Editing a minibinder against a Holliday junction resolvase

The starting design is a 74-residue minibinder that lays a strand and a helix against the Holliday junction resolvase of Planctomycetes bacterium GWF2_42_9. Every structure here is computed, and every verdict on binding comes from a predicted score for the interface, with nothing measured.

Target sequence: MAAKISPMMGMLAMKVRAYPPDRRKRDIDNIQKPLLDALEKGRAFYNDCQIKHLTTVMKEPVKYGKTIVTIRAMGSK

Starting binder sequence: MKVFPFYVPDEIEARRTSPNGTTIRARLKPSDSGPVIEIEIERPPPLSPEERREEERQLRAAIRALFALDLEAQ

Computed backbone of the complex, before any changes:
């Protein structure tokens, strides 16, 4: 049986929870774009146009900062 | 939550750590609507261009490792 490395197919929902390292103002686009680029290059999905629902939430600061990304399949809707 | 058709853990995790201390944990988790990829990155944004490139490399490696583990669990 051939080995499979399989990006996620179809329409996807992506959620980003960003815990910044301080209270300095940050642009959500500067958080989203590098993640989308890296995930596509890493083959989590084929193309970022598959992301039909994207939510990014800035959380309370934590030392050194943290980002949690969740990607799941959406149905036909 | 449903039990897998064959006996496997609830989730699979691949972990990468870069020399500058950035840690990336990629998890494949079951759900009612299919598998969910969850990625935890411990490092402050925004990044320098060099740090961003390293994070992207480690993120790619973590995802590839996760899929390799998933294939072994089949």
């Amino acid at each position: 049986m051939a080995a499979k490395i399989s990006p996620m197919m179809g329409m996807l929902a992506m959620k980003v929870r960003a815990y910044p390292p301080d209270r300095r103002k940050r642009d959500i686009d500067n958080i989203q774009k590098p993640l989308l680029d890296a995930l596509e290059k890493g083959r989590a999905f084929y193309n970022d146009c598959q992301i039909k629902h994207l939510t990014t939430v800035m959380k309370e600061p934590v030392k050194y900062g943290k980002t949690i990304v969740t990607i799941r399949a959406m149905g036909s809707k | 939550m449903k039990v897998f058709p064959f006996y496997v853990p609830d989730e699979i995790e691949a972990r990468r750590t870069s020399p500058n201390g950035t840690t990336i944990r990629a998890r494949l988790k079951p759900s009612d609507s299919g598998p969910v990829i969850e990625i935890e990155i411990e490092r402050p944004p925004p990044l320098s261009p060099e740090e961003r490139r390293e994070e992207e490399r480690q993120l790619r490696a973590a995802i590839r490792a996760l899929f390799a583990l998933d294939l072994e669990a089949q």

The binder's third strand pairs with a target strand, with backbone hydrogen bonds joining binder I37, I39 and I41 to target I71, V69 and T67. The binder's helix rests on the target helix running from P34 to G42 and reaches the target's N-terminal loop at I5. Each design below makes one replacement in the parent sequence, meaning the best binder so far.

The first design is L69S, in the loop after the binder's helix, where the leucine has no lasting contact with the target. Predicted binding is about the same. Serine makes no lasting contact either, so the position appears to matter little in this pose, and the parent sequence keeps leucine.

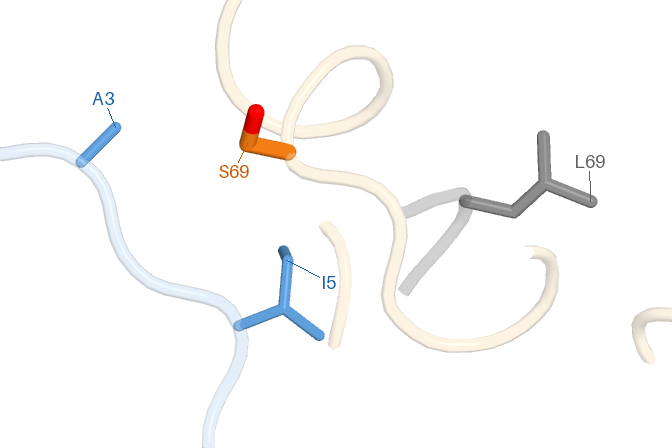
L69S near target A3 and I5, with the old binder laid onto the new pose, the old side chain gray, the new one orange and target residues blue. Each close-up shows one of several predicted models, with close polar atoms joined by dashes; a bond that most other predictions lack is treated as absent in the text.

S31D changes a binder loop serine that only grazes target R72. Predicted affinity is essentially unchanged, and serine stays. The aspartate does form a salt bridge with R72, but the cost of drawing two charges away from water may cancel the benefit.

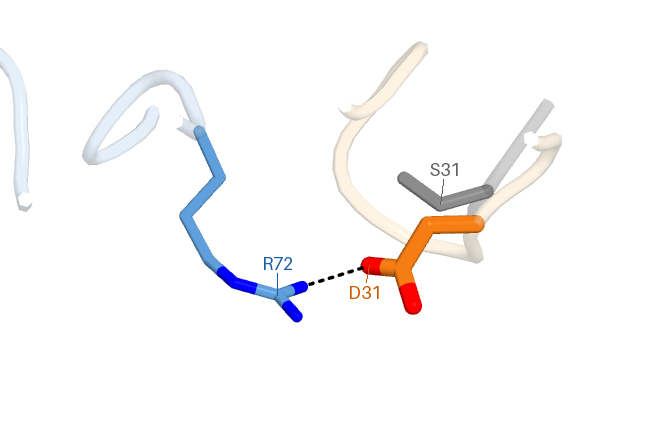
S31D beside target R72.

In the binder's helix, E55K reverses the charge of a residue with no steady target contact. Predicted binding is far weaker, and the replacement is dropped. The lysine finds no partner, while binder I63 loses target A44, and binder P45 and E56 pick up target Y64 and P34. These shifts do not readily explain so large a loss.

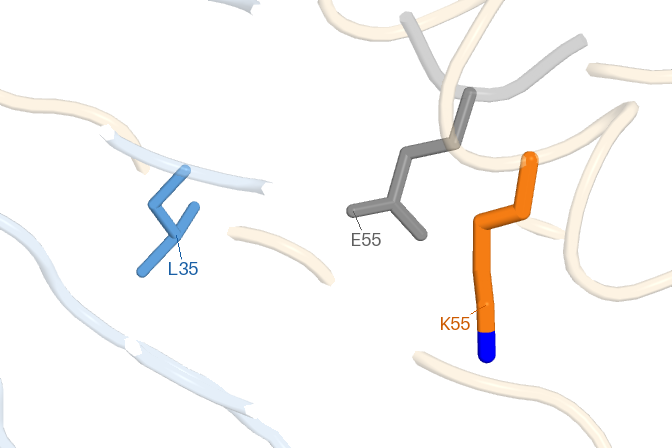
E55K with target L35.

Near the end of the same helix, F67M replaces a ring that lies against target I5, S6 and P7. This design is superior by the score and becomes the parent sequence. Methionine keeps I5 and trades the other two for target R43 and A44. Binder E38, P45 and E56 also gain contacts, with target T70, P21 and P34 respectively. A flexible, unbranched side chain probably fits between the two target loops more easily than a rigid ring.

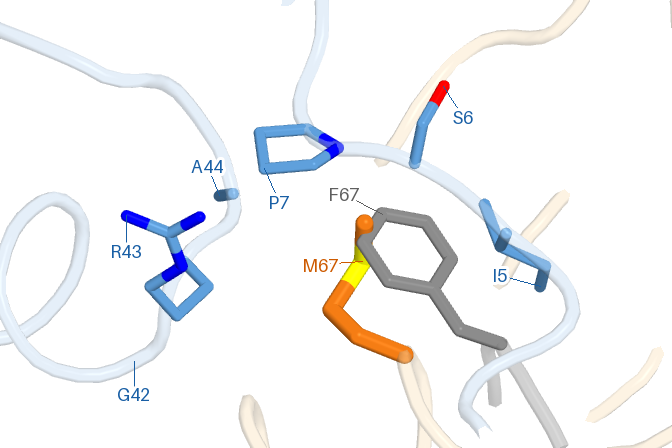
F67M among target I5, S6, P7, G42, R43 and A44.

L71I alters a leucine in the binder's C-terminal loop that rests on target I5. Predicted affinity is much higher, and the replacement is carried forward. The isoleucine touches both A3 and I5 of the target and makes a backbone hydrogen bond with A3. The binder's other end engages too, its M1 bonding backbone to backbone with target K4, and its V3 with target K4 and S6. Isoleucine branches close to the backbone and favors an extended chain, which may help settle the target's N-terminal loop against both ends of the binder.

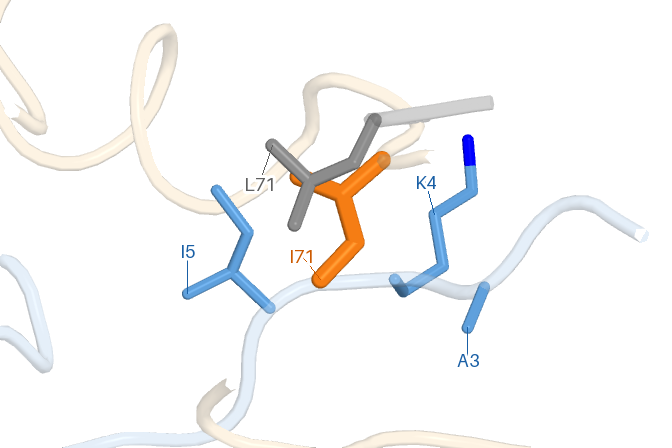
L71I with target A3, K4 and I5.

On the binder's pairing strand, I37L replaces an isoleucine that nestles against target M8, A44 and I71. The result is far inferior by the score, so isoleucine stays. Leucine keeps target A44 and I71, including the backbone bond to the latter, but loses M8, and binder M1 and V3 lose their bonds to target K4. The shape of isoleucine may be what holds M8, and with it the target's loop, in place.

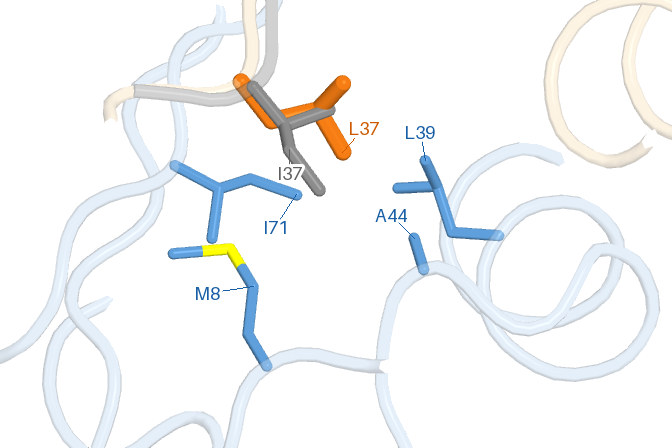
I37L among target M8, L39, A44 and I71.

K2W puts tryptophan in place of a binder lysine lying along target K4 and S6. Predicted binding is weaker, and the design is set aside. The tryptophan only brushes those residues, and the backbone bonds from binder M1 and V3 disappear. Its bulk probably keeps the two chains from lying close together.

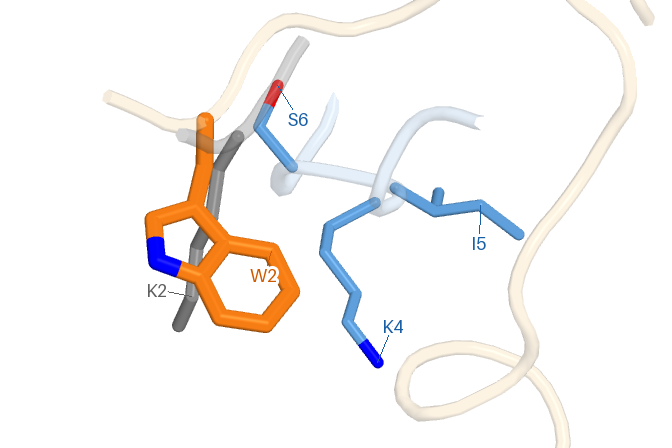
K2W with target K4, I5 and S6.

Back on the binder's helix, R60M changes an arginine that leans on target K41. By the score, this design is level with the parent sequence, which stands. Methionine touches target A38 as well as K41, and binder L59 reaches target L35. The arginine's charge seems dispensable, and the extra contacts bring no clear gain.

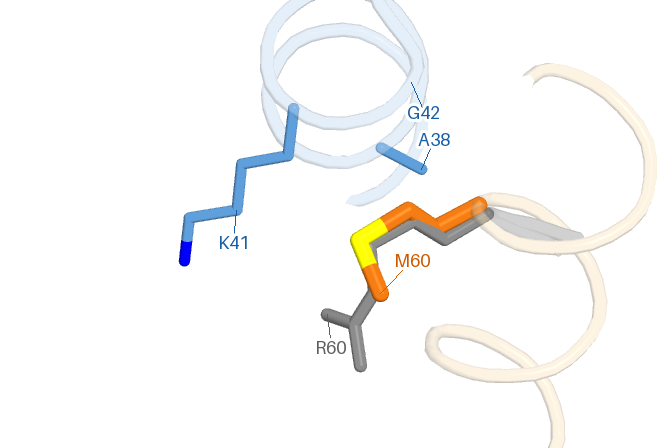
R60M with target A38, K41 and G42.

One turn along, R64L replaces an arginine that touches target G42 and donates a hydrogen bond to the backbone of target K41. Predicted affinity is lower, so arginine is retained. Leucine still touches G42, but its side chain cannot make the hydrogen bond, which is the likely cost.

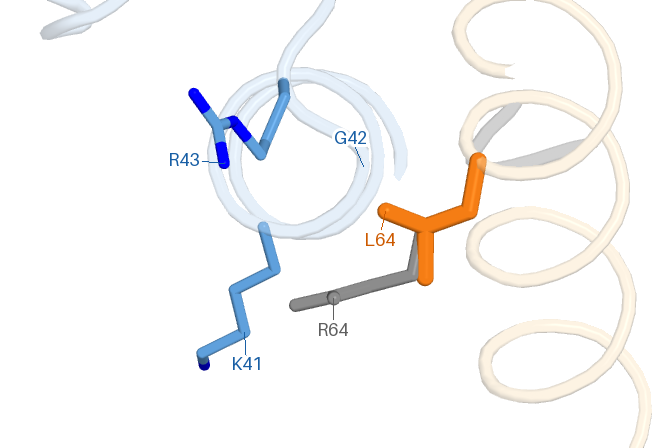
R64L with target K41, G42 and R43.

L69Y returns to the binder's L69, which now lightly brushes target A3, K4 and I5. This design is inferior by the score and is not kept. Tyrosine makes the same faint contacts, while binder M1 and V3 lose their bonds to target K4. The large ring may disturb the arrangement around the target's loop. Serine was tolerated here, but it is small and was tried before those bonds had formed.

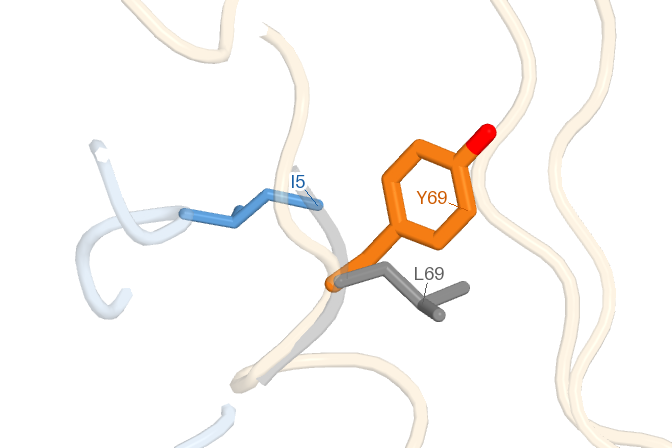
L69Y beside target I5.

P44A sits in the loop between the binder's third strand and its helix, where the proline just reaches target Y64. Predicted binding is stronger, and this becomes the parent sequence. Alanine itself still only grazes Y64, but binder R43 now settles against target Y64 and G65, and binder L47 against target P21. Farther away, binder S31 and D70 lose contacts with target R72 and K4. Removing the proline ring plausibly frees the loop to fit its neighbors to the target.

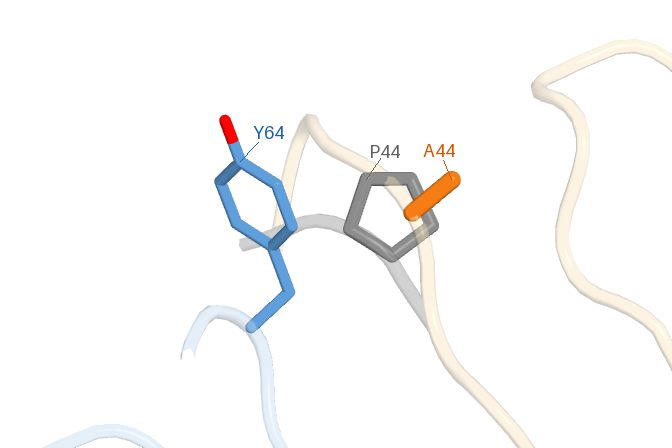
P44A beside target Y64.

V3T swaps a binder valine, whose backbone bonds to target K4 and S6, for a polar residue of similar shape. Predicted affinity comes out lower, and valine remains. Threonine has no steady target contact, and binder M1 and K2 lose their hold as well. Although the bonds belong to the backbone, a nonpolar side chain seems to be needed to position it.

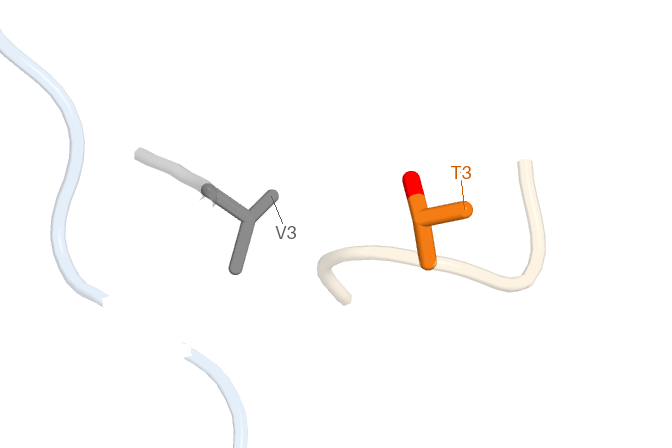
V3T, with the old binder laid onto the new pose.

On the binder's third strand, V36L enlarges a residue that rests against target R72. Predicted binding hardly moves, and the parent sequence is unchanged. Leucine meets R72 too, although binder I37 stops packing against target I71. There appears to be room for either side chain.

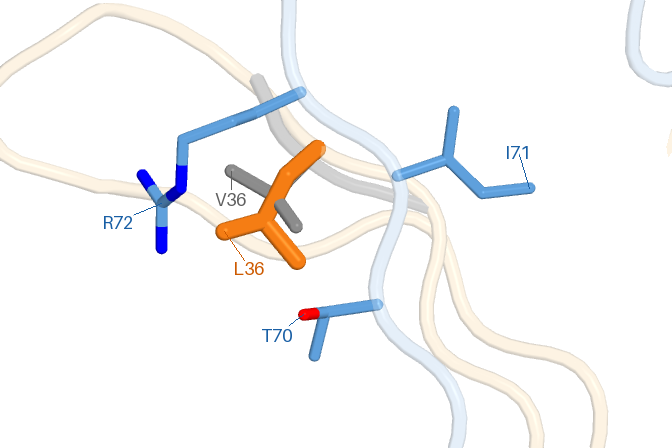
V36L with target T70, I71 and R72.

F4S removes a binder phenylalanine that lies against target I5 and M8 and whose backbone forms a hydrogen bond with target S6. The design is inferior by the score and is discarded. Serine keeps none of these contacts, and binder M1 and K2 come away from the target's loop. The ring probably anchors the binder's N-terminus on this hydrophobic patch.

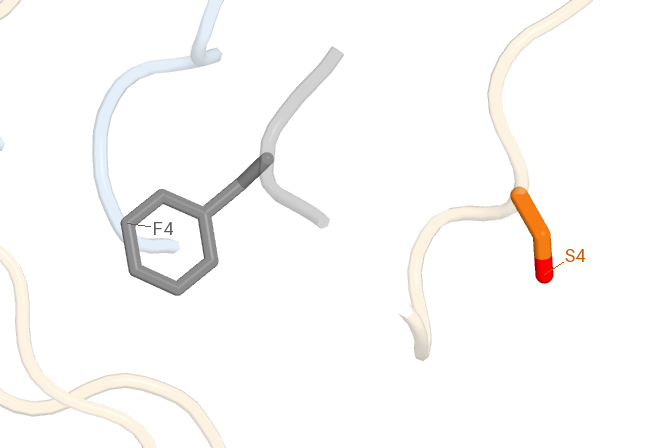
F4S, with the old binder laid onto the new pose.

In the binder's first strand, I12R changes an isoleucine in only glancing contact with target I5. Predicted affinity is much lower, so isoleucine stays. Arginine makes no lasting contact, and the binder's first three residues lose contacts with target K4 and S6. A long, charged side chain may disrupt the hydrophobic packing that supports this region.

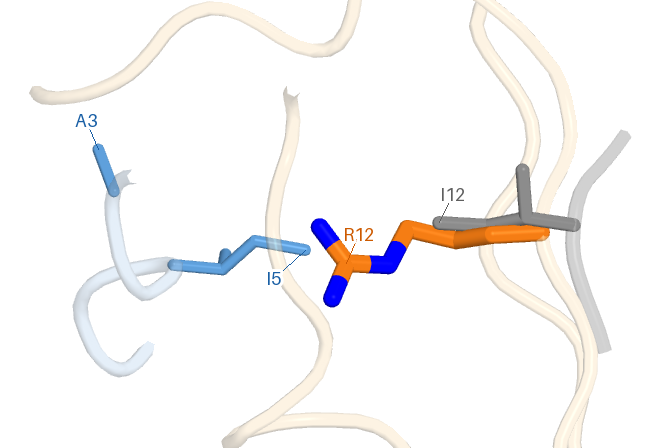
I12R with target A3 and I5.

L66V shortens a leucine in the binder's helix that presses on target I5. Predicted binding is far weaker, and leucine is kept. Valine scarcely reaches I5, and binder M1 and K2 lose their contacts, though binder E40 gains a salt bridge with target K66. Shorter reach and valine's poorer fit in helices could both contribute.

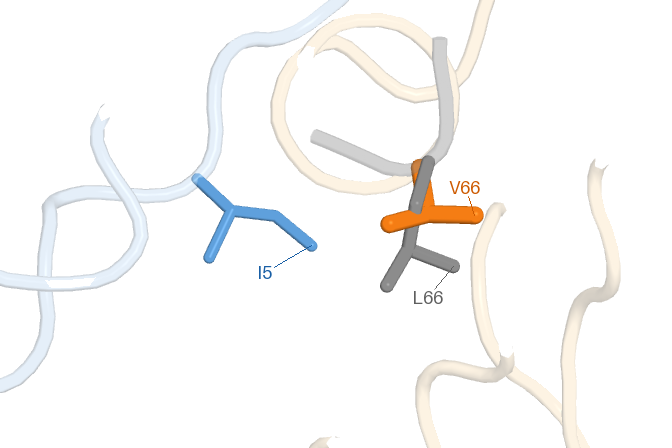
L66V beside target I5.

P5V replaces a proline in the binder's N-terminal loop that has no steady contact with the target. By the score, the design is far inferior, and proline stays. Valine makes no steady contact either, yet binder M1 and K2 let go of the target's loop. Proline's rigidity probably holds the preceding residues in position.

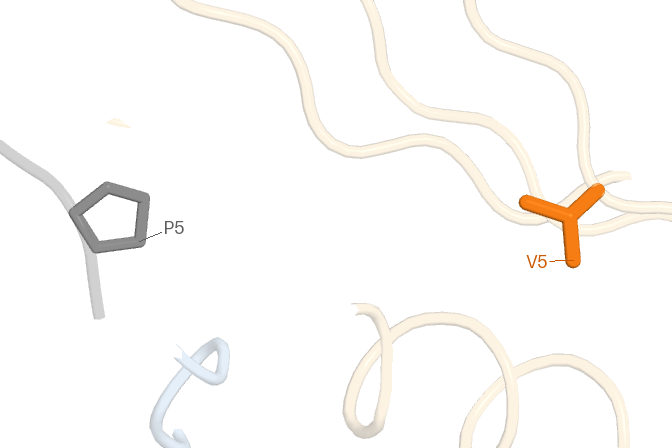
P5V, with the old binder laid onto the new pose.

The best design overall is P44A+F67M+L71I, which has a confidently modelled interface and far stronger predicted binding than the start.

Final binder sequence: MKVFPFYVPDEIEARRTSPNGTTIRARLKPSDSGPVIEIEIERAPPLSPEERREEERQLRAAIRALMALDIEAQ

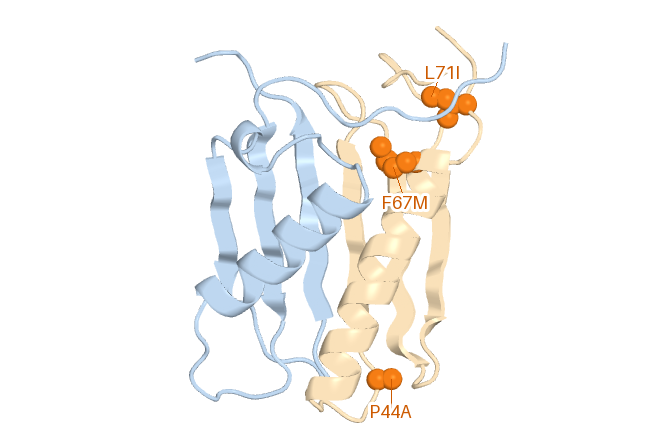
The whole final complex, with the target pale blue, the binder pale orange and the side chains changed by P44A+F67M+L71I as orange spheres.

The predictions favor a binder that holds this target in three places. The first is the target strand from T67 to I71, paired with binder I37, I39 and I41. Position 37 prefers isoleucine, which reaches target M8, over leucine, and the loop after the strand does better with alanine than proline at 44. The second is the target helix, covered by nonpolar binder L59 and I63, with an arginine at 64 to bond to the backbone of target K41.

The third is the target's N-terminal loop around I5. Here the predictions favor hydrophobic binder residues of particular shapes: phenylalanine at 4, leucine at 66, methionine at 67 and isoleucine at 71. Backbone bonds from both ends of the binder complete the hold, apparently supported by its P5 and I12. They disfavor bulky rings at binder positions 2 and 69, polar side chains at 3, 4 and 12, and lysine at 55. An added salt bridge at 31, or a different side chain at 36 or 60, makes little predicted difference in the cases tried.